Designing a minibinder against a Mycena glycoside hydrolase

The target is a glycoside hydrolase family 81 protein from Mycena, or possibly one domain of it: MRFSATLAVLASVVGFATAADNRLLYQLPSSETPVSFAVAFGNACASYAPALGAGLTFRYFQVQPGNFQGQNTETQAKIFCSFQDAAGVASLFTNEVATSVGATAL

The starting minibinder has 65 residues: QEEEKEFEVRLSEDEVYELKYSPKKNKEGKFKVFVLQKPKSSTLNIFGWPGEEPTKEQLKEILSQ

Co-folded model of the target and the binder:
Amino acid sequence: MRFSATLAVLASVVGFATAADNRLLYQLPSSETPVSFAVAFGNACASYAPALGAGLTFRYFQVQPGNFQGQNTETQAKIFCSFQDAAGVASLFTNEVATSVGATAL
Amino acid sequence: QEEEKEFEVRLSEDEVYELKYSPKKNKEGKFKVFVLQKPKSSTLNIFGWPGEEPTKEQLKEILSQ
Repeated sequence: MRFSATLAVLASVVGFATAADNRLLYQLPSSETPVSFAVAFGNACASYAPALGAGLTFRYFQVQPGNFQGQNTETQAKIFCSFQDAAGVASLFTNEVATSVGATAL
Repeated sequence: QEEEKEFEVRLSEDEVYELKYSPKKNKEGKFKVFVLQKPKSSTLNIFGWPGEEPTKEQLKEILSQ
């Protein structure tokens, strides 16, 4: 067997640590659309100095218009900003970055 | 002046998405902004990715959030 189920064993262990919902709900600045906010939030996220100074690597960010009920798609969004260490362990800086670009936690 | 690229992404036989992206608004080139949307849906998933295009496996991870 070329892949002998070694990956399957690791997947079984990882399966118990299922992904949590990393998204946090924010009110967007009134001057921004969801897309323009995503650019501003993303620029701040990818260049977030405390994370970079800690040796972390930008992983990705996400902006999903609307609240958790799909309402207010022009003024609210579920967002996160993610970095990773050398082992691939994720760290979030969502609150710090969102506040720095004028969004308000809800 | 917008340069958008659009791709149909099939994650399974019944699960098809439209992936759009634009290289604009990233002054340092650290990411590209992607919009992932199911056809006939108004729901968007906007994300910033540090490479050219995420793989199908990475798209599934992004959608699982």

Every structure and binding outcome here is a prediction, with no measurements behind it.

Trial 1 applies L44M/F47Q to the starting binder, our first parent. Binder Leu44 rests on target Pro65, and binder Phe47 on target Gln62. True or false: these mutations cost some binding?

Result: True, predicted binding falls, and the parent stays. Met44 keeps its contact and Gln47 adds a hydrogen bond to target Gln62, but binder Ile62 and Gln65 lose their hold on that residue, and binder Ile46 leaves target Pro65. The new bond may not repay those losses.

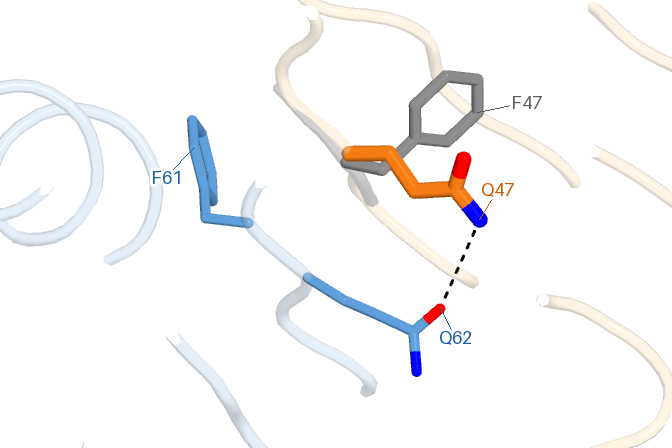
F47Q beside target Phe61 and Gln62, with the old side chain gray, the new one orange and target residues blue. Throughout, dashed lines are the polar contacts of just the one model drawn; some don't hold up in repeat predictions, and the text doesn't count them.

Trial 2 is V33L/L44I. Binder Val33 only grazes target Val39, while Leu44 lies against target Pro65. How does the variant compare with the parent?

Result: It is predicted to bind more tightly and becomes the parent. Ile44 still meets target Pro65, and Leu33 now reaches target Phe61. The longer leucine plausibly improves hydrophobic packing, though either mutation could contribute.

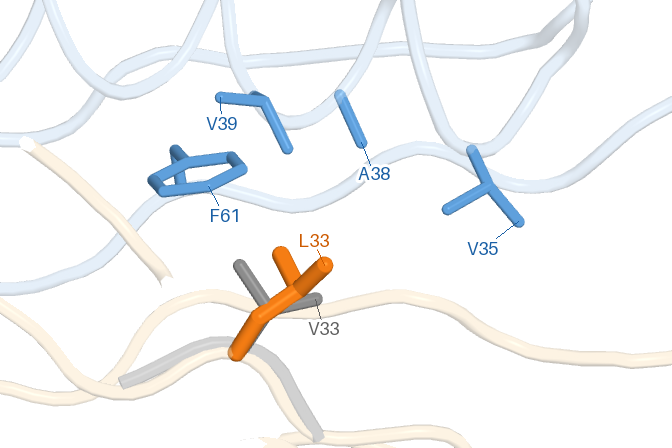
V33L with target Val35, Ala38, Val39 and Phe61.

Trial 3 is I46Y/G48Y, in the binder's fourth strand. Ile46 nestles among target Pro34, Val35, Ala38, Val63 and Pro65. Its backbone hydrogen-bonds to that of target Val63, as Gly48 does with target Phe61. Should you prioritize this pair?

Result: No, predicted binding falls sharply. The variant has no reliable modelled placement on the target. Bulky rings may prevent the close approach that strand pairing needs.

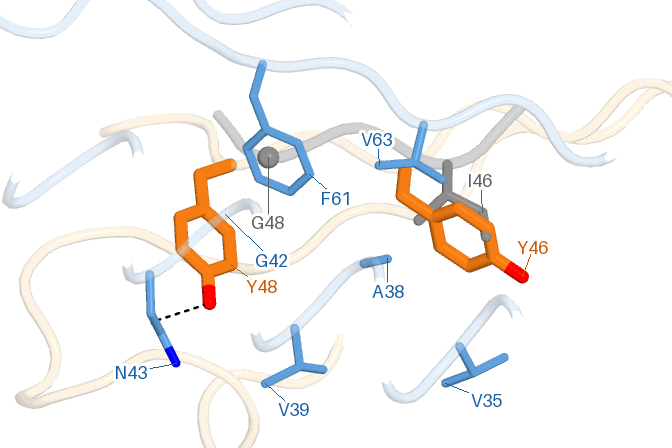
I46Y/G48Y with target Val35, Ala38, Val39, Gly42, Asn43, Phe61 and Val63.

Trial 4 is K27L, at a binder loop lysine with no lasting target contact. True or false: it weakens binding?

Result: False, predicted binding is about the same, and the parent stays. Leu27 settles against target Val39, a reasonable hydrophobic match that brings no clear benefit here.

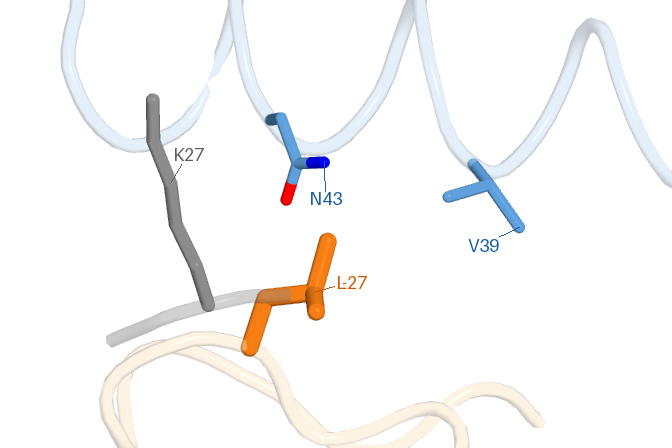
K27L beside target Val39 and Asn43.

Trial 5 is S22I/E28N. Neither Ser22 nor Glu28, both binder loop residues, holds on to the target. How does binding compare with the parent's?

Result: Modelled binding is tighter, and both mutations carry forward. Ile22 just brushes target Val35, and Asn28 has no stable contact. Elsewhere, binder Lys24 meets target Val39, binder Phe31 meets target Phe58, and the Lys27 backbone hydrogen-bonds to target Asn43. The benefit may come indirectly, from a resettled loop.

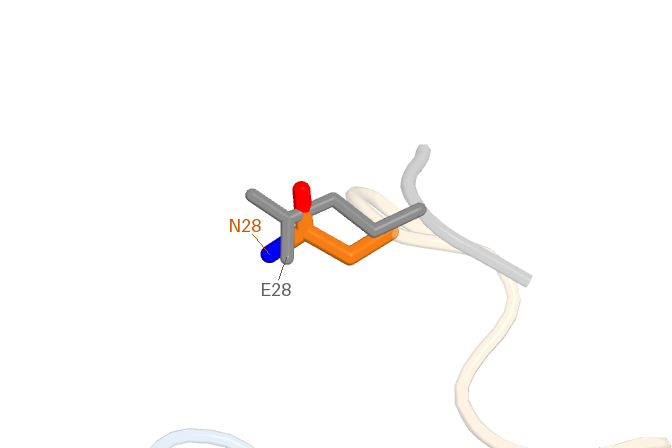
E28N, with no target residue close enough to draw.

Trial 6 is N26D, in the same loop, where Asn26 makes glancing contact with target Asn43. Does it deserve priority?

Result: Yes, predicted binding rises, making this the parent. Asp26 still only skims target Asn43, but binder Lys27 now leans on that residue and the Lys25 backbone hydrogen-bonds to it. Lys25 also replaces Lys24 against target Val39. The short, negatively charged side chain may steady this lysine-rich loop.

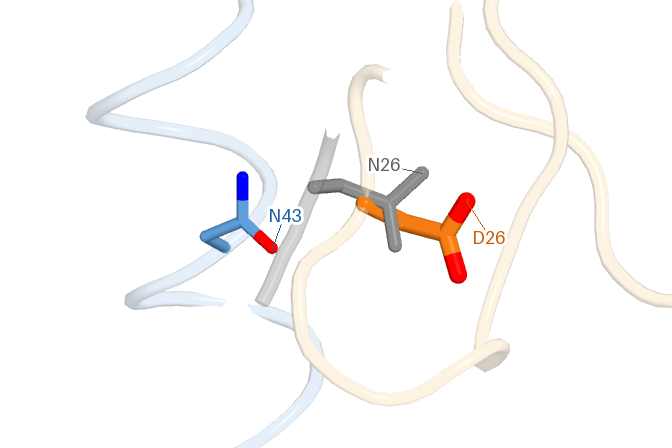
N26D beside target Asn43.

Trial 7 is K27L/N45K. Binder Lys27 touches target Asn43 and bonds to it through its backbone. Asn45, on the fourth strand, hydrogen-bonds to target Gln62 and lies against target Gln64. True or false: replacing them sacrifices binding?

Result: False, computed binding improves, and both are kept. Leu27 meets target Val39, as binder Lys24 does again in place of Lys25. The backbones of binder Asp26 and Asn28 take over bonding to target Asn43, while Lys45 retains the contact with target Gln64. Since K27L alone is neutral in an earlier parent, the gain may reflect Lys45, the altered loop around Leu27, or both.

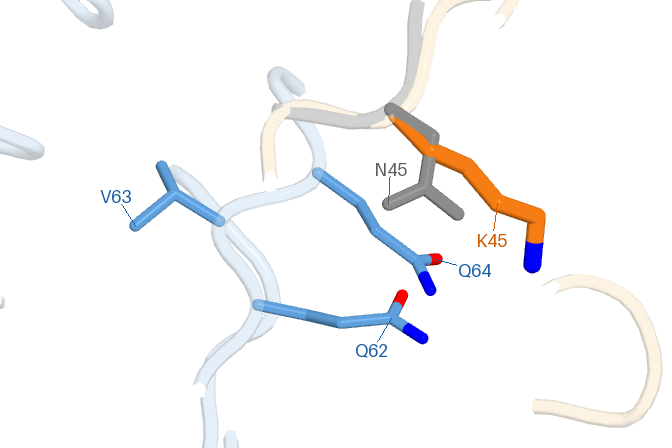
N45K with target Gln62, Val63 and Gln64.

Trial 8 is K20F/T55S. Lys20, in the binder's second strand, and Thr55, in a loop, have no regular target partners. How does this variant bind?

Result: More weakly than the parent, by prediction, so it is dropped. Neither new residue engages the target, and the contacts do not explain the loss.

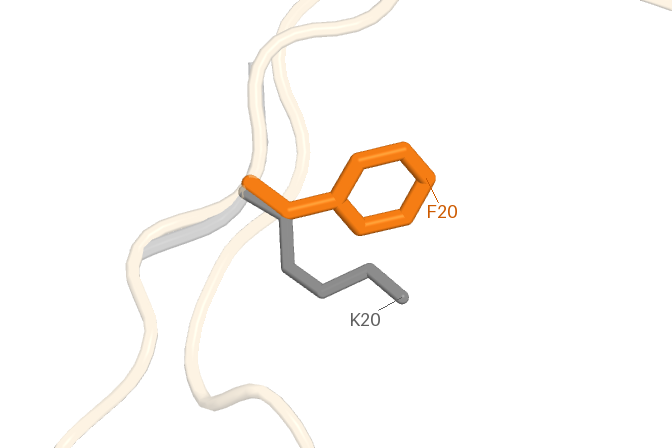
K20F, with no target residue within drawing range.

Trial 9 is F7K/R10E. Phe7 and Arg10 lie in the binder's first strand, without persistent target contacts. Should you put this variant ahead of the parent?

Result: There is no particular reason to, as expected binding hardly changes. Both replacements also stay off the interface, which may be why they are tolerated.

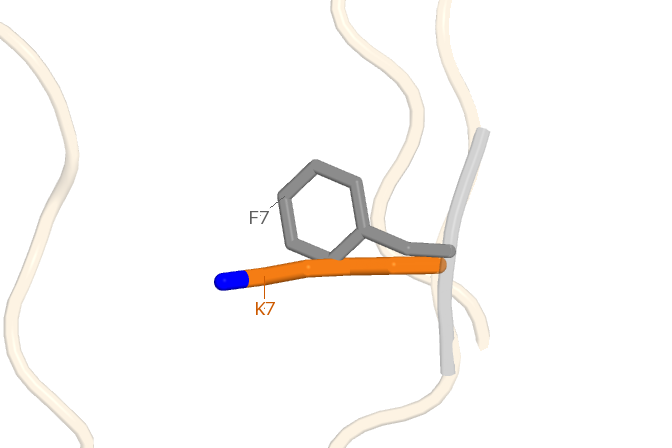
F7K, with no target residue near enough to show.

Trial 10 is K45M/E61D. Binder Lys45 rests on target Gln64, and Glu61, in the binder's helix, forms a salt bridge with target Arg59. True or false: this pair costs binding?

Result: True, modelled binding weakens. Met45 touches target Gln62 and Gln64, but Asp61 loses the bridge and merely grazes target Tyr60. Binder Asn28 also loses contacts with target Asn43. Aspartate may be too short to reach the arginine, although its effect is not isolated.

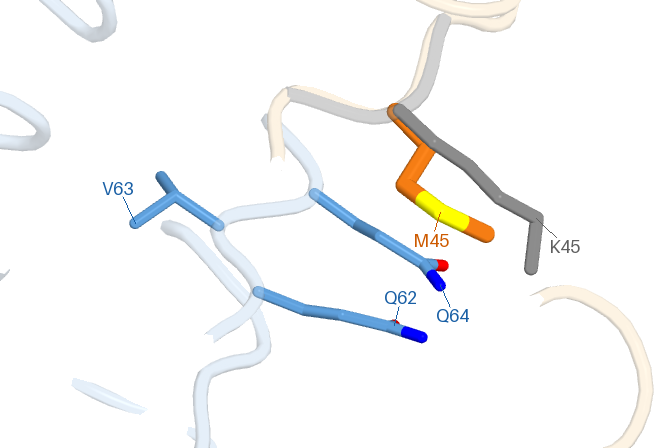
K45M with target Gln62, Val63 and Gln64.

Trial 11 is D26N/I46K. The binder's Asp26 backbone bonds to target Asn43, and Ile46 sits among target Pro34, Val35, Val63 and Pro65. How does the variant compare with the parent?

Result: It is predicted to bind far more weakly, with no dependable bound arrangement. Placing a charge in a hydrophobic patch is probably costly, and undoing the favorable N26D may add to the damage.

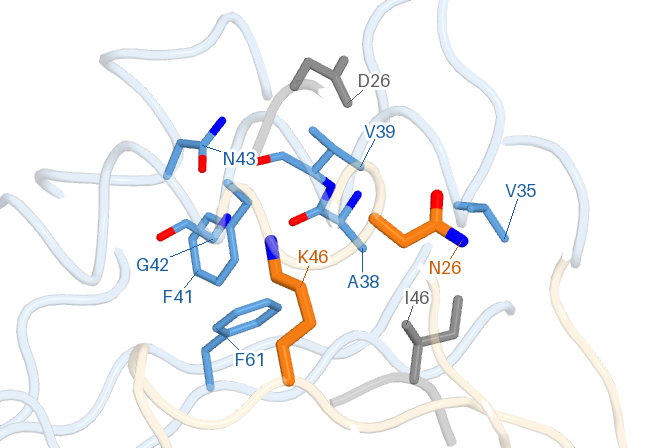
I46K/D26N laid onto the parent's pose, with target Val35, Ala38, Val39, Phe41, Gly42, Asn43 and Phe61.

Trial 12 is F7K alone, replacing the first-strand phenylalanine that lies off the interface. Is it worth prioritizing?

Result: Not especially, since predicted binding is about level, and the parent stays. Lys7 finds no target partner, and binder Gln65 loses its contacts with target Asn22 at no evident cost.

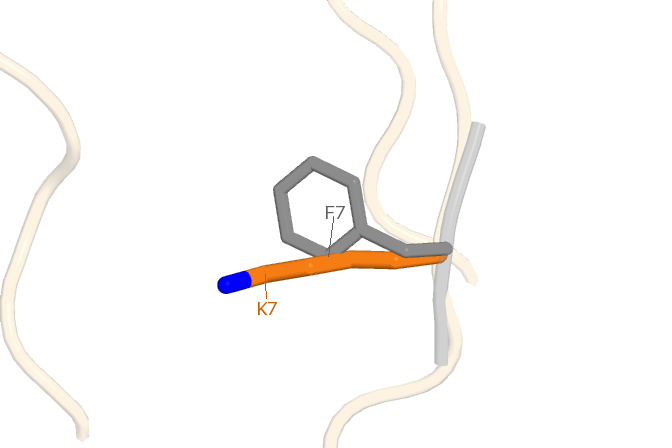
F7K, with no target residue close enough to appear.

Trial 13 is K30E/I46K. Binder Lys30 lies in a loop against target Ala46 and Ser47, while binder Ile46 covers target Pro34, Val35, Val63 and Pro65. True or false: binding suffers?

Result: True, and the predicted loss is large. Glu30 keeps only target Ala46. Lys46 preserves the backbone pairing and most contacts, but loses target Pro65. Both variants containing I46K fare badly, suggesting that this patch needs a nonpolar partner, though each carries a second mutation.

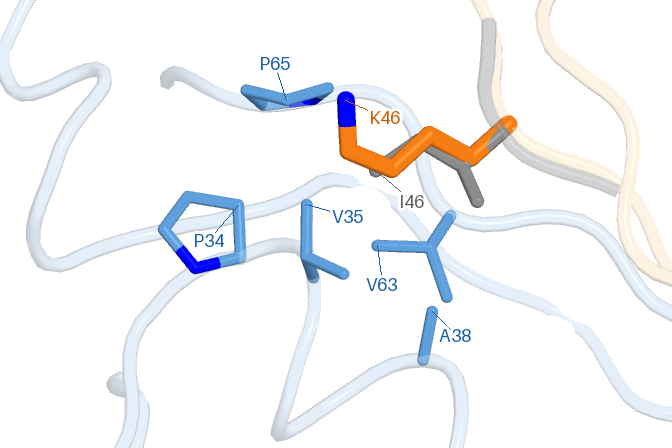
I46K with target Pro34, Val35, Ala38, Val63 and Pro65.

Trial 14 is V16I, in the binder's second strand, where Val16 has no consistent target contact. How does binding compare?

Result: The variant is expected to bind much as the parent does and is not kept. Ile16 likewise stays clear of the target, so its extra carbon seems to add little.

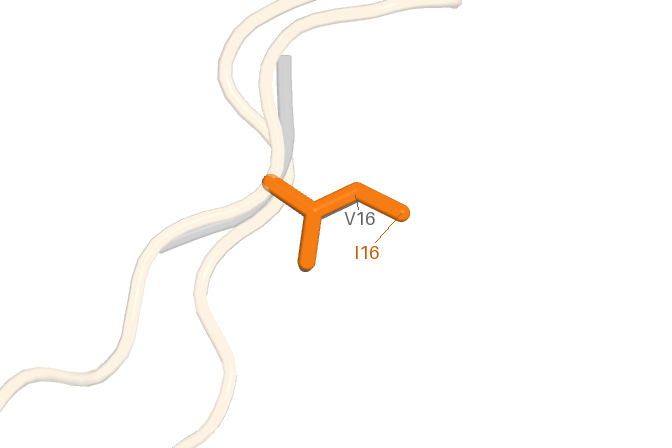
V16I, with no target residue in drawing range.

Trial 15 is D26V/F47Y. Binder Asp26 bonds through its backbone to target Asn43, and Phe47 lies against target Gln62. Should this pair go high on your list?

Result: No, predicted binding drops steeply. Tyr47 keeps its contact, but Val26 disengages, binder Leu27 leaves target Val39, and binder Asn28 loses its hydrogen bonds to target Asn43. This suggests that valine disrupts the loop, without ruling out a cost from tyrosine.

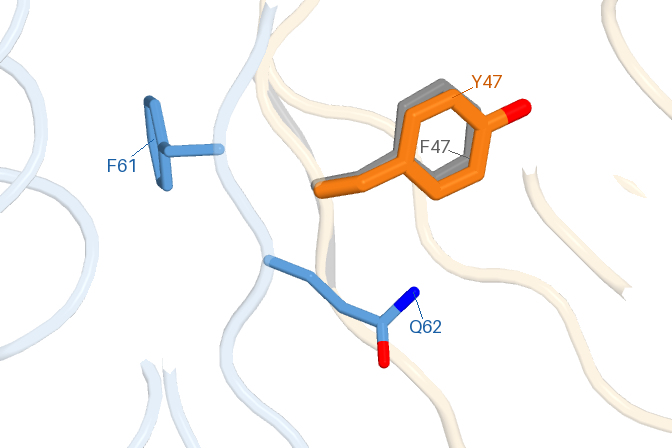
F47Y beside target Phe61 and Gln62.

Trial 16 is K24T/D26E. In the binder's loop, Lys24 leans on target Val39 and the Asp26 backbone bonds to target Asn43. True or false: these mutations give up some binding?

Result: True, computed binding declines. Thr24 scarcely reaches target Val39, and Glu26 has no stable contact. Glutamate preserves the charge, so aspartate's shorter length may matter too, though K24T could share responsibility.

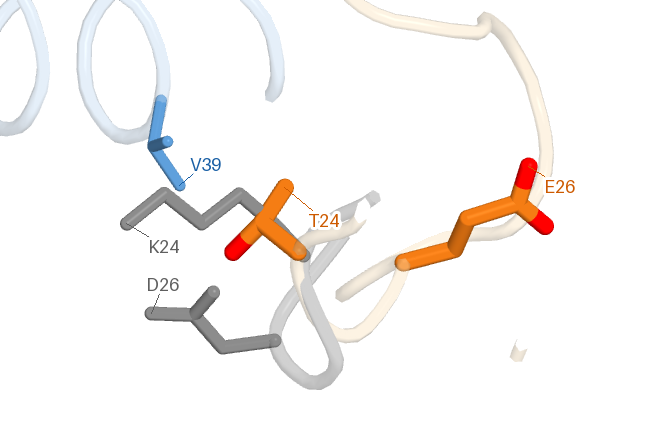
D26E/K24T near target Val39, with the parent laid onto the new pose.

Trial 17 is E8I/K60R. Neither Glu8, in the binder's first strand, nor Lys60, in its helix, maintains a target contact. How does this variant compare with the parent?

Result: It is predicted to bind more tightly and is kept. Ile8 and Arg60 also remain off the interface, so the contacts leave the gain unexplained.

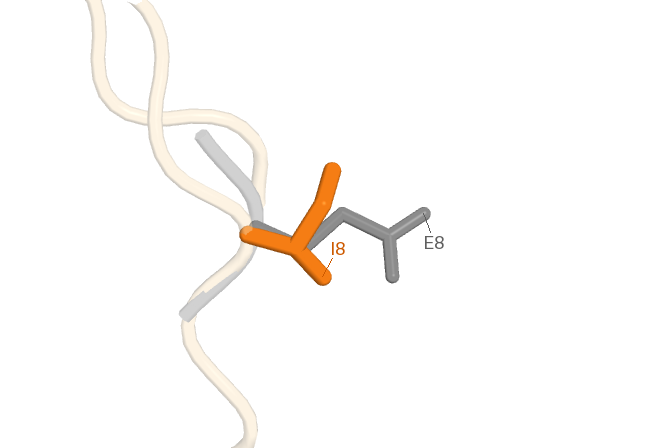
E8I, with no target residue near enough to draw.

That variant is the best overall, with far better predicted binding than the start and a confidently modelled interface. It carries E8I/S22I/N26D/K27L/E28N/V33L/L44I/N45K/K60R: QEEEKEFIVRLSEDEVYELKYIPKKDLNGKFKLFVLQKPKSSTIKIFGWPGEEPTKEQLREILSQ

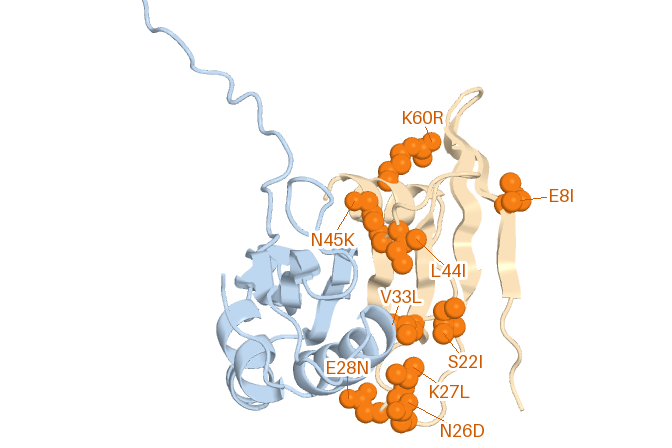
The final complex, with the target pale blue, the binder pale orange and side chains that differ from the start as orange spheres.

For this target, the predictions favor a binder strand whose backbone pairs with target Phe61 and Val63. Along it, they favor nonpolar Ile46 against target Pro34, Val35, Val63 and Pro65, with aromatic Phe47 over target Gln62 and small Gly48 alongside. Hydrophobic binder residues surround this pairing: Phe31 and Leu33 on target Phe61, Ile44 on target Pro65, and Trp49 and Ile62 on target Tyr60.

They also favor a binder loop with short, acidic Asp26, which joins Asn28 in offering backbone hydrogen bonds to target Asn43 while binder Lys24 and Leu27 cover target Val39. Binder Glu61 supplies an acid long enough to reach target Arg59.

The changes to avoid, all judged from paired mutations, are chiefly a charge at binder position 46, bulky rings at 46 and 48, and replacement of Asp26 or Phe47, with shortening Glu61 a lesser concern. An added contact alone does not ensure better predicted binding.